Design review of a minibinder against a bacterial chorismate mutase domain-containing protein

The binder covered a largely helical surface of a bacterial chorismate mutase domain-containing protein, where exposed leucines lay among arginines and a few other polar side chains. The site extended onto an adjoining loop and the end of the target chain.

Target sequence: MTAMTVDTMNENASNTETPEAHISSLRSRIDEIDETILRLWQERAALSQEVGKTRVASGGTRLVLARERQILDRFRAELGEDGVQLALLILRAGRGPL

Starting sequence of the 93-residue binder: MLELVKMLLEEIDGYSDQELIDVIEFIIETAEEMMEKKGDNAEIQAQVDKTKKGAAALKAAVKAGKSEKELKKFKKALKKLGEKLYDAMKAAQ

Predicted starting complex, target first:
């Protein structure tokens, strides 16, 4: 890394990285974020399914459609139509086996 | 909201009697809200009316203690009504 070309040094003047090293660093952070998203997805699904099981055990139903509507609206507000698609997948995972 | 309705319909075969009723009533409410915001629609209103009757019929059959086999017929009919209501809503979108 200390033997960078003039073009590479100019391109990385603020942080002294080559373009290749910078991309690798970004990809490493993205991989960490992906692992975090996957872990949080699984945790959320398990918690939501536990809520549903608890509701059924107390005489209710698994589905709380007012809450699913609220979650969908929140994701739409934050992420637009991509948020709607994400929320639908999250809600499906949270309902679990029917 | 239409996307949630579509997803709920895709999972419809796994619902208990009460869950099916709840989902169908949600679809009806969504259709009525759509007409309040975007204006009346004769096809949606016709499907809402039919779907309300189907929901009432399933509710009455459950209260009457109909057999599981007979309830299956009511549920199958109501599922089709919910799908037709969704189709009418989608077409008006």
């Amino acid at each position: 890394m200390t033997a960078m070309t003039v073009d590479t040094m100019n391109e990385n003047a603020s942080n002294t990285e080559t373009p290749e090293a910078h991309i690798s660093s970004l990809r490493s952070r993205i991989d960490e974020i992906d692992e975090t998203i996957l872990r949080l997805w699984q945790e959320r699904a398990a918690l939501s399914q536990e809520v549903g099981k608890t509701r059924v055990a107390s005489g209710g139903t698994r589905l709380v459609l007012a809450r699913e509507r609220q979650i969908l609206d929140r994701f739409r507000a934050e992420l637009g139509e991509d948020g709607v698609q994400l929320a639908l997948l999250i809600l499906r995972a949270g309902r679990g086996p029917l | 909201m239409l996307e949630l309705v579509k997803m709920l319909l895709e999972e419809i075969d796994g619902y208990s009697d009460q869950e099916l009723i709840d989902v169908i009533e949600f679809i009806i409410e969504t259709a009525e809200e759509m007409m309040e915001k975007k204006g009346d629609n004769a096809e949606i209103q016709a499907q809402v009316d039919k779907t309300k009757k189907g929901a009432a019929a399933l509710k009455a059959a459950v209260k009457a203690g109909k057999s599981e086999k007979e309830l299956k017929k009511f549920k199958k009919a109501l599922k089709k009504l919910g799908e037709k209501l969704y189709d009418a809503m989608k077409a008006a979108q």

All structures and outcomes here came from computation, so each verdict reflects a predicted interface and not a measured affinity.

In the starting model, the binder's first helix placed E3, L4 and M7 against target L88, L8 against target L65, and E11 in a salt bridge with target R95. Binder Y15, in the following loop, touched target L63 and L98. From the second helix, Q18 and E19 met the target's T61 to L63 loop, F26 rested on target L65, and E33 paired with target R69.

Round 1. E33W gave a predicted loss against the starting design, which remained the parent sequence. The mutation replaced the second-helix carboxylate that paired with target R69 with a bulky, neutral indole. The binder could no longer be placed reliably, possibly because the ring fitted poorly beside that arginine.

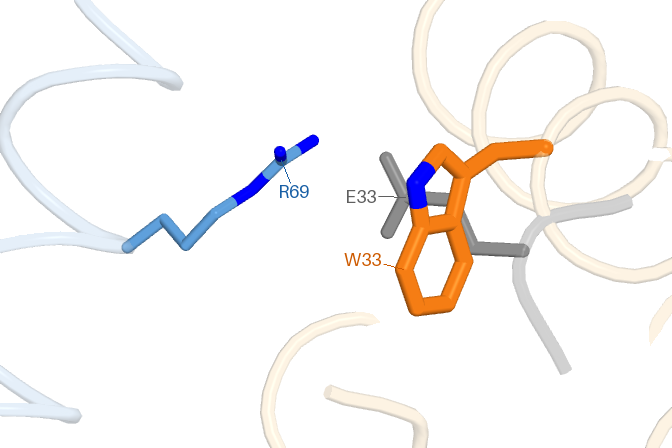
E33W beside target R69, with the old side chain in gray, the new one in orange and target residues in blue. Dashes in these pictures mark polar contacts in a single prediction; a bond that most other predictions lack is treated as absent in the text.

Round 2. L4F left predicted binding about level and was not kept. In the first helix, leucine had touched target E68 and L88, and the larger ring also reached L65 and L72. Binder E3 traded its packing against target V84 and L88 for a hydrogen bond to Q85, so the changes may have offset each other.

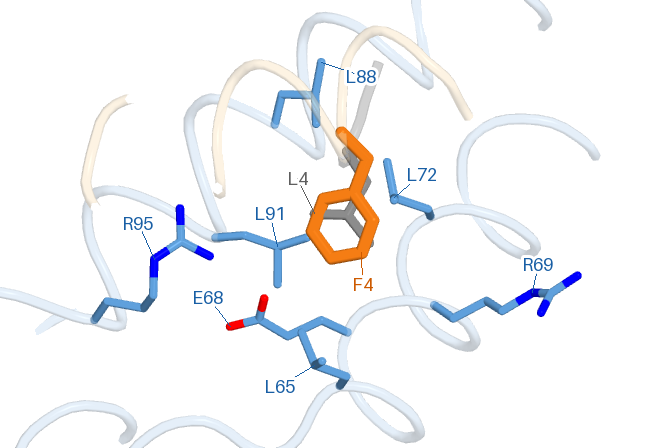
L4F with target L65, E68, L72 and L88.

Round 3. L4F/D22T made a poorer predicted binder. No dependable complex emerged. Binder D22, in the second helix, had only grazed target T61 and L65. Since L4F alone had been neutral, the threonine was the likelier cause, perhaps because its branched side chain suits a helix poorly or because the acid mattered.

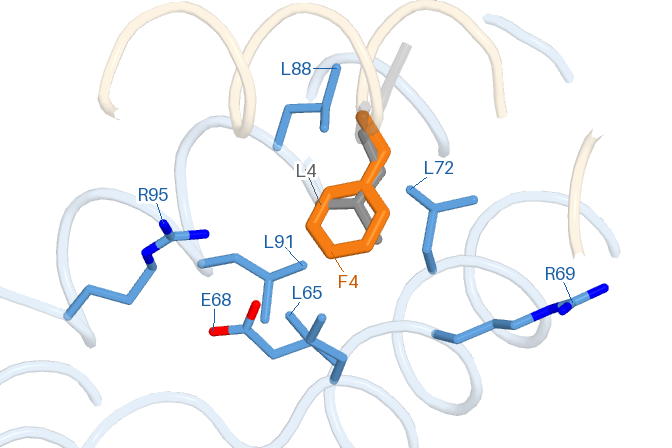
The L4F mutation of L4F/D22T, with target L65, E68, L72 and L88.

Round 4. With L8Y, the prediction was essentially unchanged, and the parent sequence stayed. Tyrosine preserved the first helix's contact with target L65, added L63 and hydrogen-bonded to E68. Binder E10 and E11 also formed salt bridges with target R92, yet the added contacts brought no clear benefit.

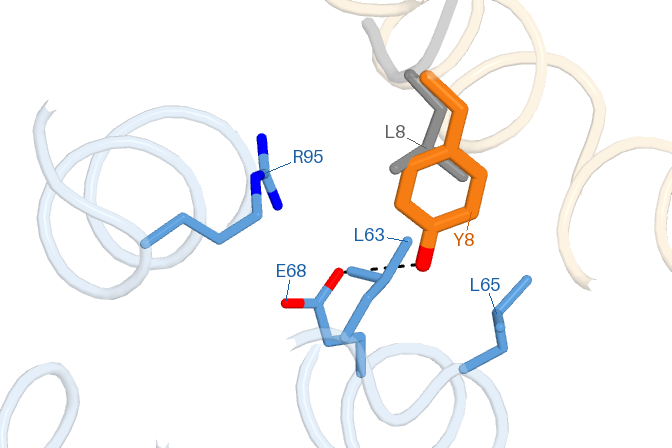
L8Y with target L63, L65, E68 and R95.

Round 5. D22L produced a predicted loss. A hydrophobic side chain might have seemed suitable at the fringe of target T61 and L65, but the binding arrangement became uncertain. Leucine favors helices, so this result and round 3 together pointed more toward a role for the aspartate's charge than toward helix stability.

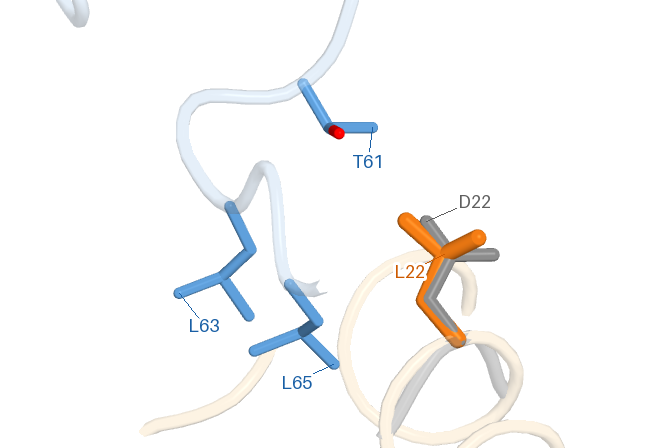
D22L near target T61, L63 and L65.

Round 6. V23E yielded a poorer predicted binder. The second-helix valine had lightly brushed target L63 and L65, and with glutamate the model found no reliable placement. Holding a charge beside two leucines probably carried a cost in lost hydration.

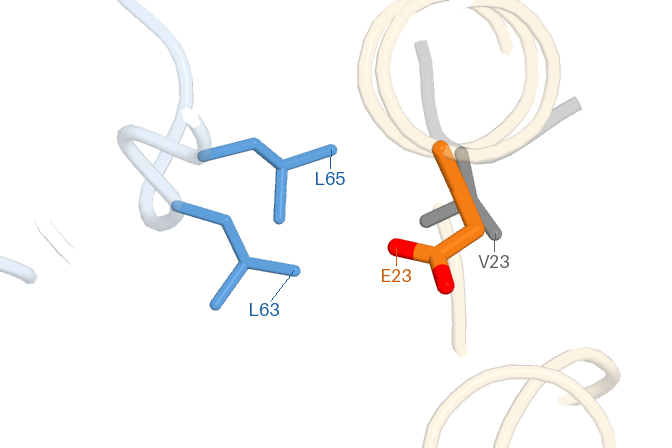
V23E near target L63 and L65.

Round 7. L8E made little predicted difference and was set aside. Glutamate still lay against target L65 and formed a salt bridge with R95, but it also approached the like charge of target E68. Attraction and repulsion may have balanced, even with new salt bridges from binder E10 and E11 to target R92.

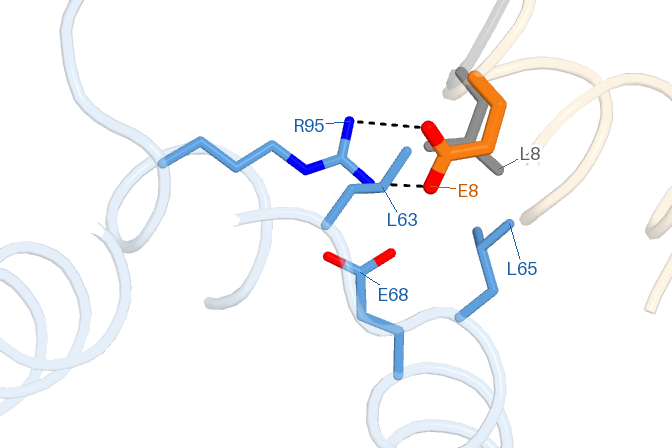
L8E with target L63, L65, E68 and R95.

Round 8. E33D was neutral in the prediction, so glutamate stayed. The shorter acid lost the salt bridge to target R69 and made no lasting contact. That bridge therefore seemed dispensable, suggesting that tryptophan's bulk or hydrophobicity had been the problem in round 1.

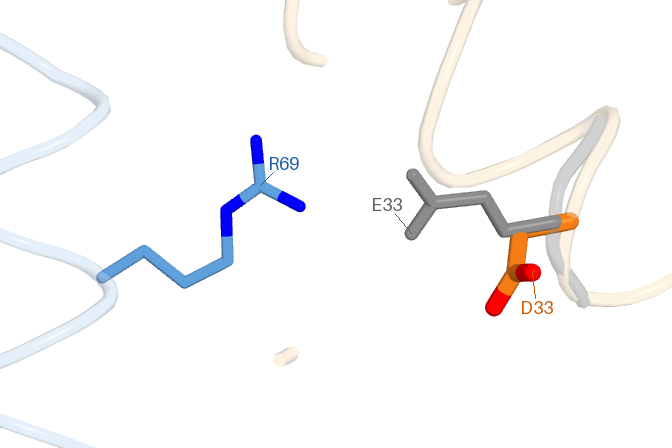
E33D beside target R69.

Round 9. A predicted loss followed F26W. Phenylalanine had rested on target L65 from the second helix, whereas the tryptophan variant had no trustworthy docked structure. The larger indole, with its polar nitrogen, may not have fitted the space that held a phenyl ring.

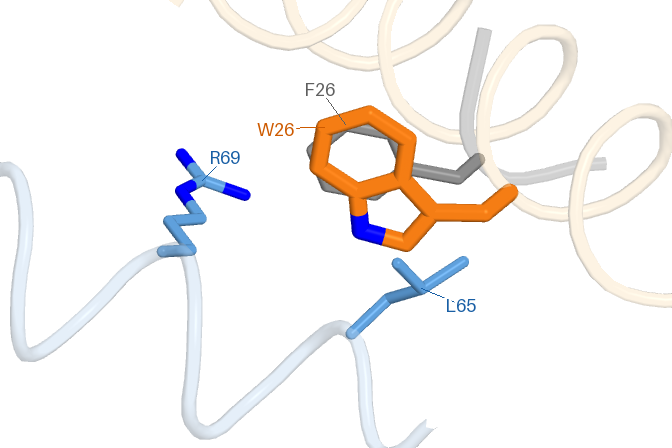
F26W with target L65 and R69.

Round 10. E19W brought neither a predicted gain nor a loss and was not retained. This second-helix glutamate had touched target T61 and L63 and held R62 through a salt bridge and a backbone hydrogen bond. Tryptophan instead lay against target T61, V64, L65 and L98, while binder D22 hydrogen-bonded to T61. The new contacts apparently compensated for the old.

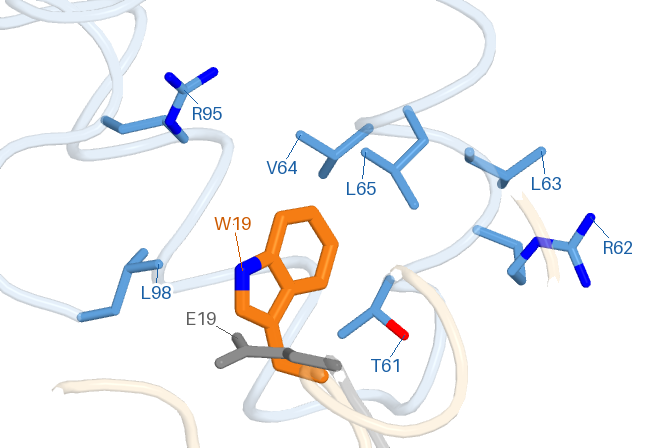
E19W with target T61, R62, L63, V64, L65 and L98.

Round 11. M7Q gave a predicted gain and entered the parent sequence. Methionine had simply leaned on target L88 from the first helix. Glutamine kept that contact, reached target R92, and hydrogen-bonded to both the L88 backbone and R95. An amide can donate and accept hydrogen bonds, which likely suited this boundary between leucine and arginines.

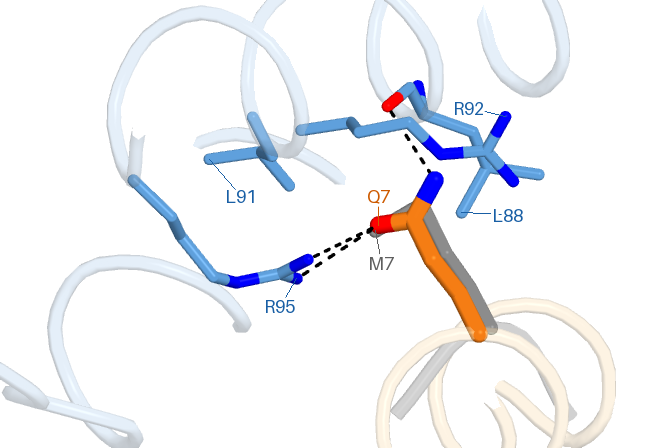
M7Q with target L88, L91, R92 and R95.

Round 12. T30I roughly matched the new parent sequence in predicted binding and was not adopted. Threonine and isoleucine alike only skimmed target R69 from the second helix, so removing the hydroxyl altered little at the interface.

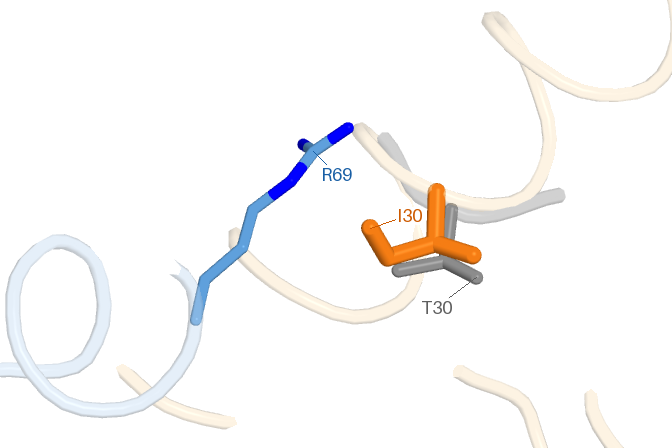
T30I beside target R69.

Round 13. M1R/Q7M caused a large predicted loss. Binder M1 had touched target R69, and Q7 had supplied the hydrogen bonds to target L88 and R95; the variant could not be docked with confidence. Reverting Q7 presumably gave up its benefit. Because the starting design had tolerated M7, repulsion between the new N-terminal arginine and target R69 probably contributed too.

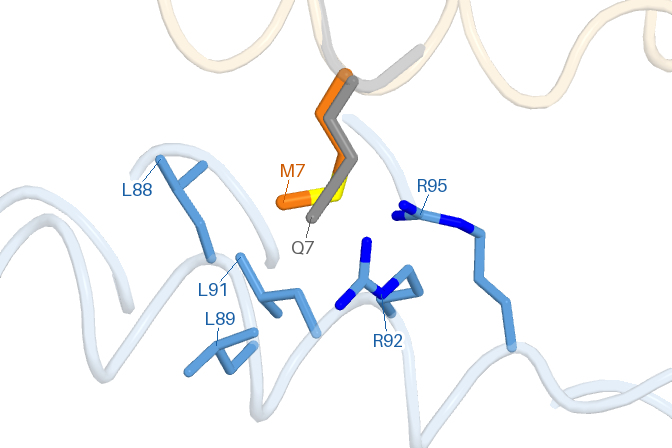
The Q7M mutation of M1R/Q7M, with target L88, R92 and R95.

Round 14. L4K made a far poorer predicted binder. In the parent sequence, L4 sat against target E68, L72 and L88. Lysine could in principle have paired with E68, but no convincing complex formed, suggesting that the two target leucines called for a nonpolar partner.

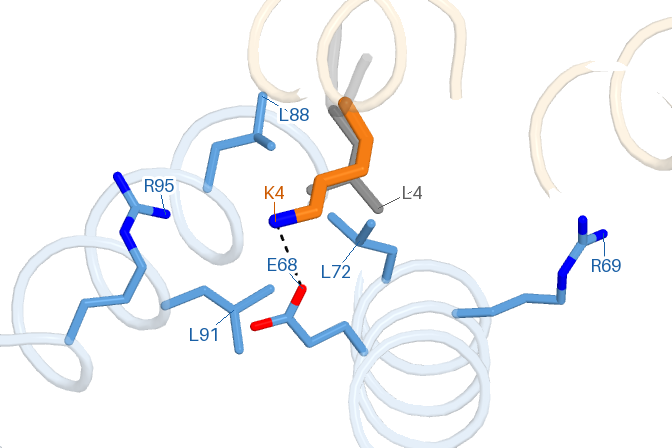
L4K with target E68, L72 and L88.

Round 15. L4F, now alongside Q7, made a better predicted binder and was carried forward. The ring met the same target residues as leucine had: E68, L72 and L88. Binder E3 exchanged its contacts with target R76, V84 and L88 for a hydrogen bond to Q85, and binder E19 gained one to the target L63 backbone. The contrast with round 2 suggested that phenylalanine's value depended on Q7.

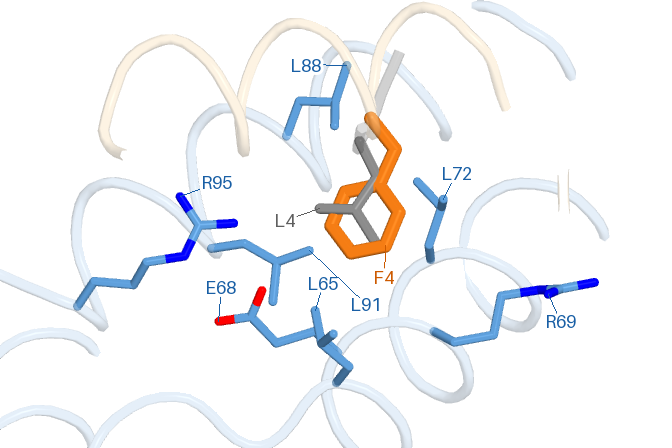
L4F with target E68, L72, L88 and L91.

Round 16. A55V had no appreciable predicted effect and was dropped. The position lay in the binder's third helix, where neither side chain made steady contact with the target.

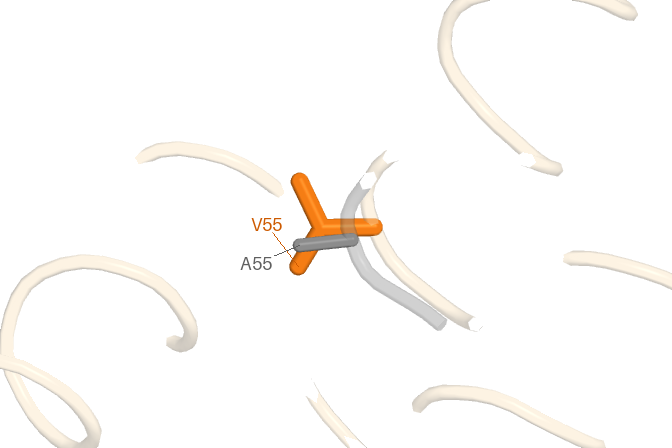
A55V, with no target residue close enough to be drawn.

Round 17. V23M led to a large predicted loss. Valine had packed against target L65 in this parent sequence, while methionine only grazed L63 and L65, although binder F26 gained contact with target R69. These modest shifts did not explain the size of the loss. Together with V23E, it suggested that longer side chains fitted poorly here.

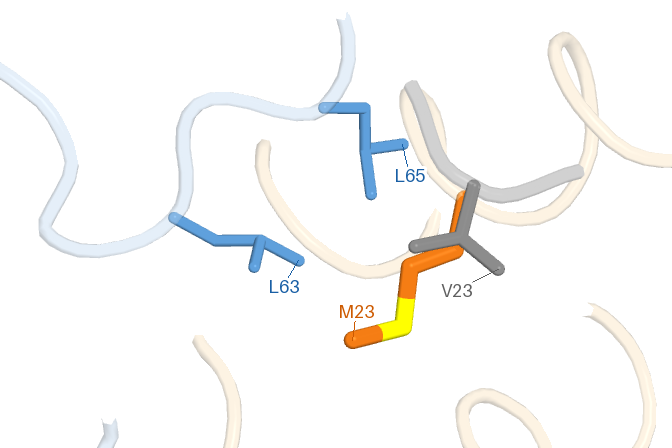
V23M near target L63 and L65.

Round 18. V5I/F74Y left the prediction about where it was, and neither mutation was kept. These positions, in the first and fourth helices, had no persistent target contact before or after. Binder M1 lost its contact with target L72 at no evident cost.

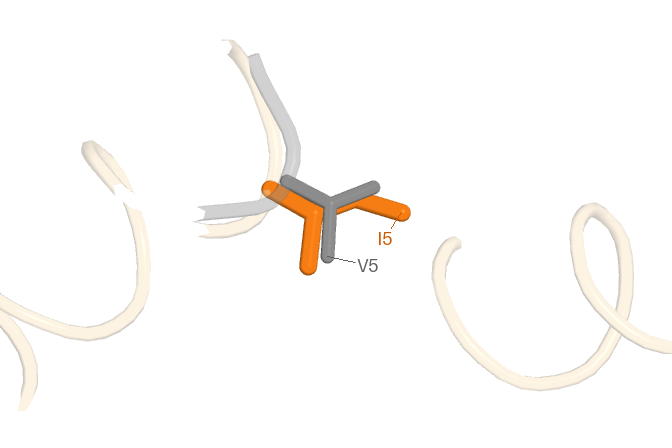
The V5I mutation of V5I/F74Y, with no target residue close enough to be drawn.

Round 19. L20F/T30I delivered a predicted gain, and both second-helix mutations were retained. Position 20 made no steady target contact with either side chain, while I30 came just within reach of target R69. Binder F26 gained packing against R69, and binder E11 lost packing against target R95. The helix may have settled differently, but neither mutation could take the credit: L20F was never tried alone, and T30I only in an earlier parent sequence.

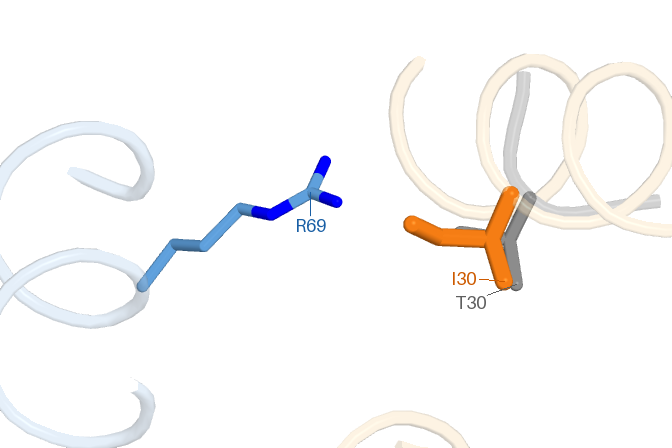
The T30I mutation of L20F/T30I, beside target R69.

The best design carried L4F/M7Q/L20F/T30I. It was a far better predicted binder than the starting design, with a confidently modelled interface.

Final sequence: MLEFVKQLLEEIDGYSDQEFIDVIEFIIEIAEEMMEKKGDNAEIQAQVDKTKKGAAALKAAVKAGKSEKELKKFKKALKKLGEKLYDAMKAAQ

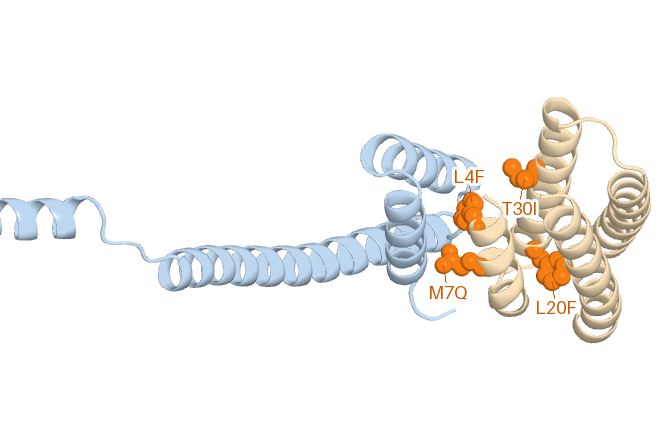
The final complex, with the target in pale blue, the binder in pale orange and the side chains changed by L4F/M7Q/L20F/T30I as orange spheres.

The predictions favored a binder that covered the target's leucines with nonpolar side chains and offered polar partners around them. On the first helix, that meant phenylalanine at position 4 against target L72 and L88, together with glutamine at 7 to hydrogen-bond to the L88 backbone and R95. Binder E11 and Y15 also lined the interface but were never varied. On the second helix, the predictions favored aspartate at 22, a compact valine at 23 and phenylalanine at 26 near target L65, with F20 and I30 as a pair. Binder positions 8 and 19 tolerated quite different chemistry, and 33 accepted either acid. The changes to avoid were lysine at 4, threonine or leucine at 22, longer side chains at 23, tryptophan at 26 or 33, and probably arginine at 1.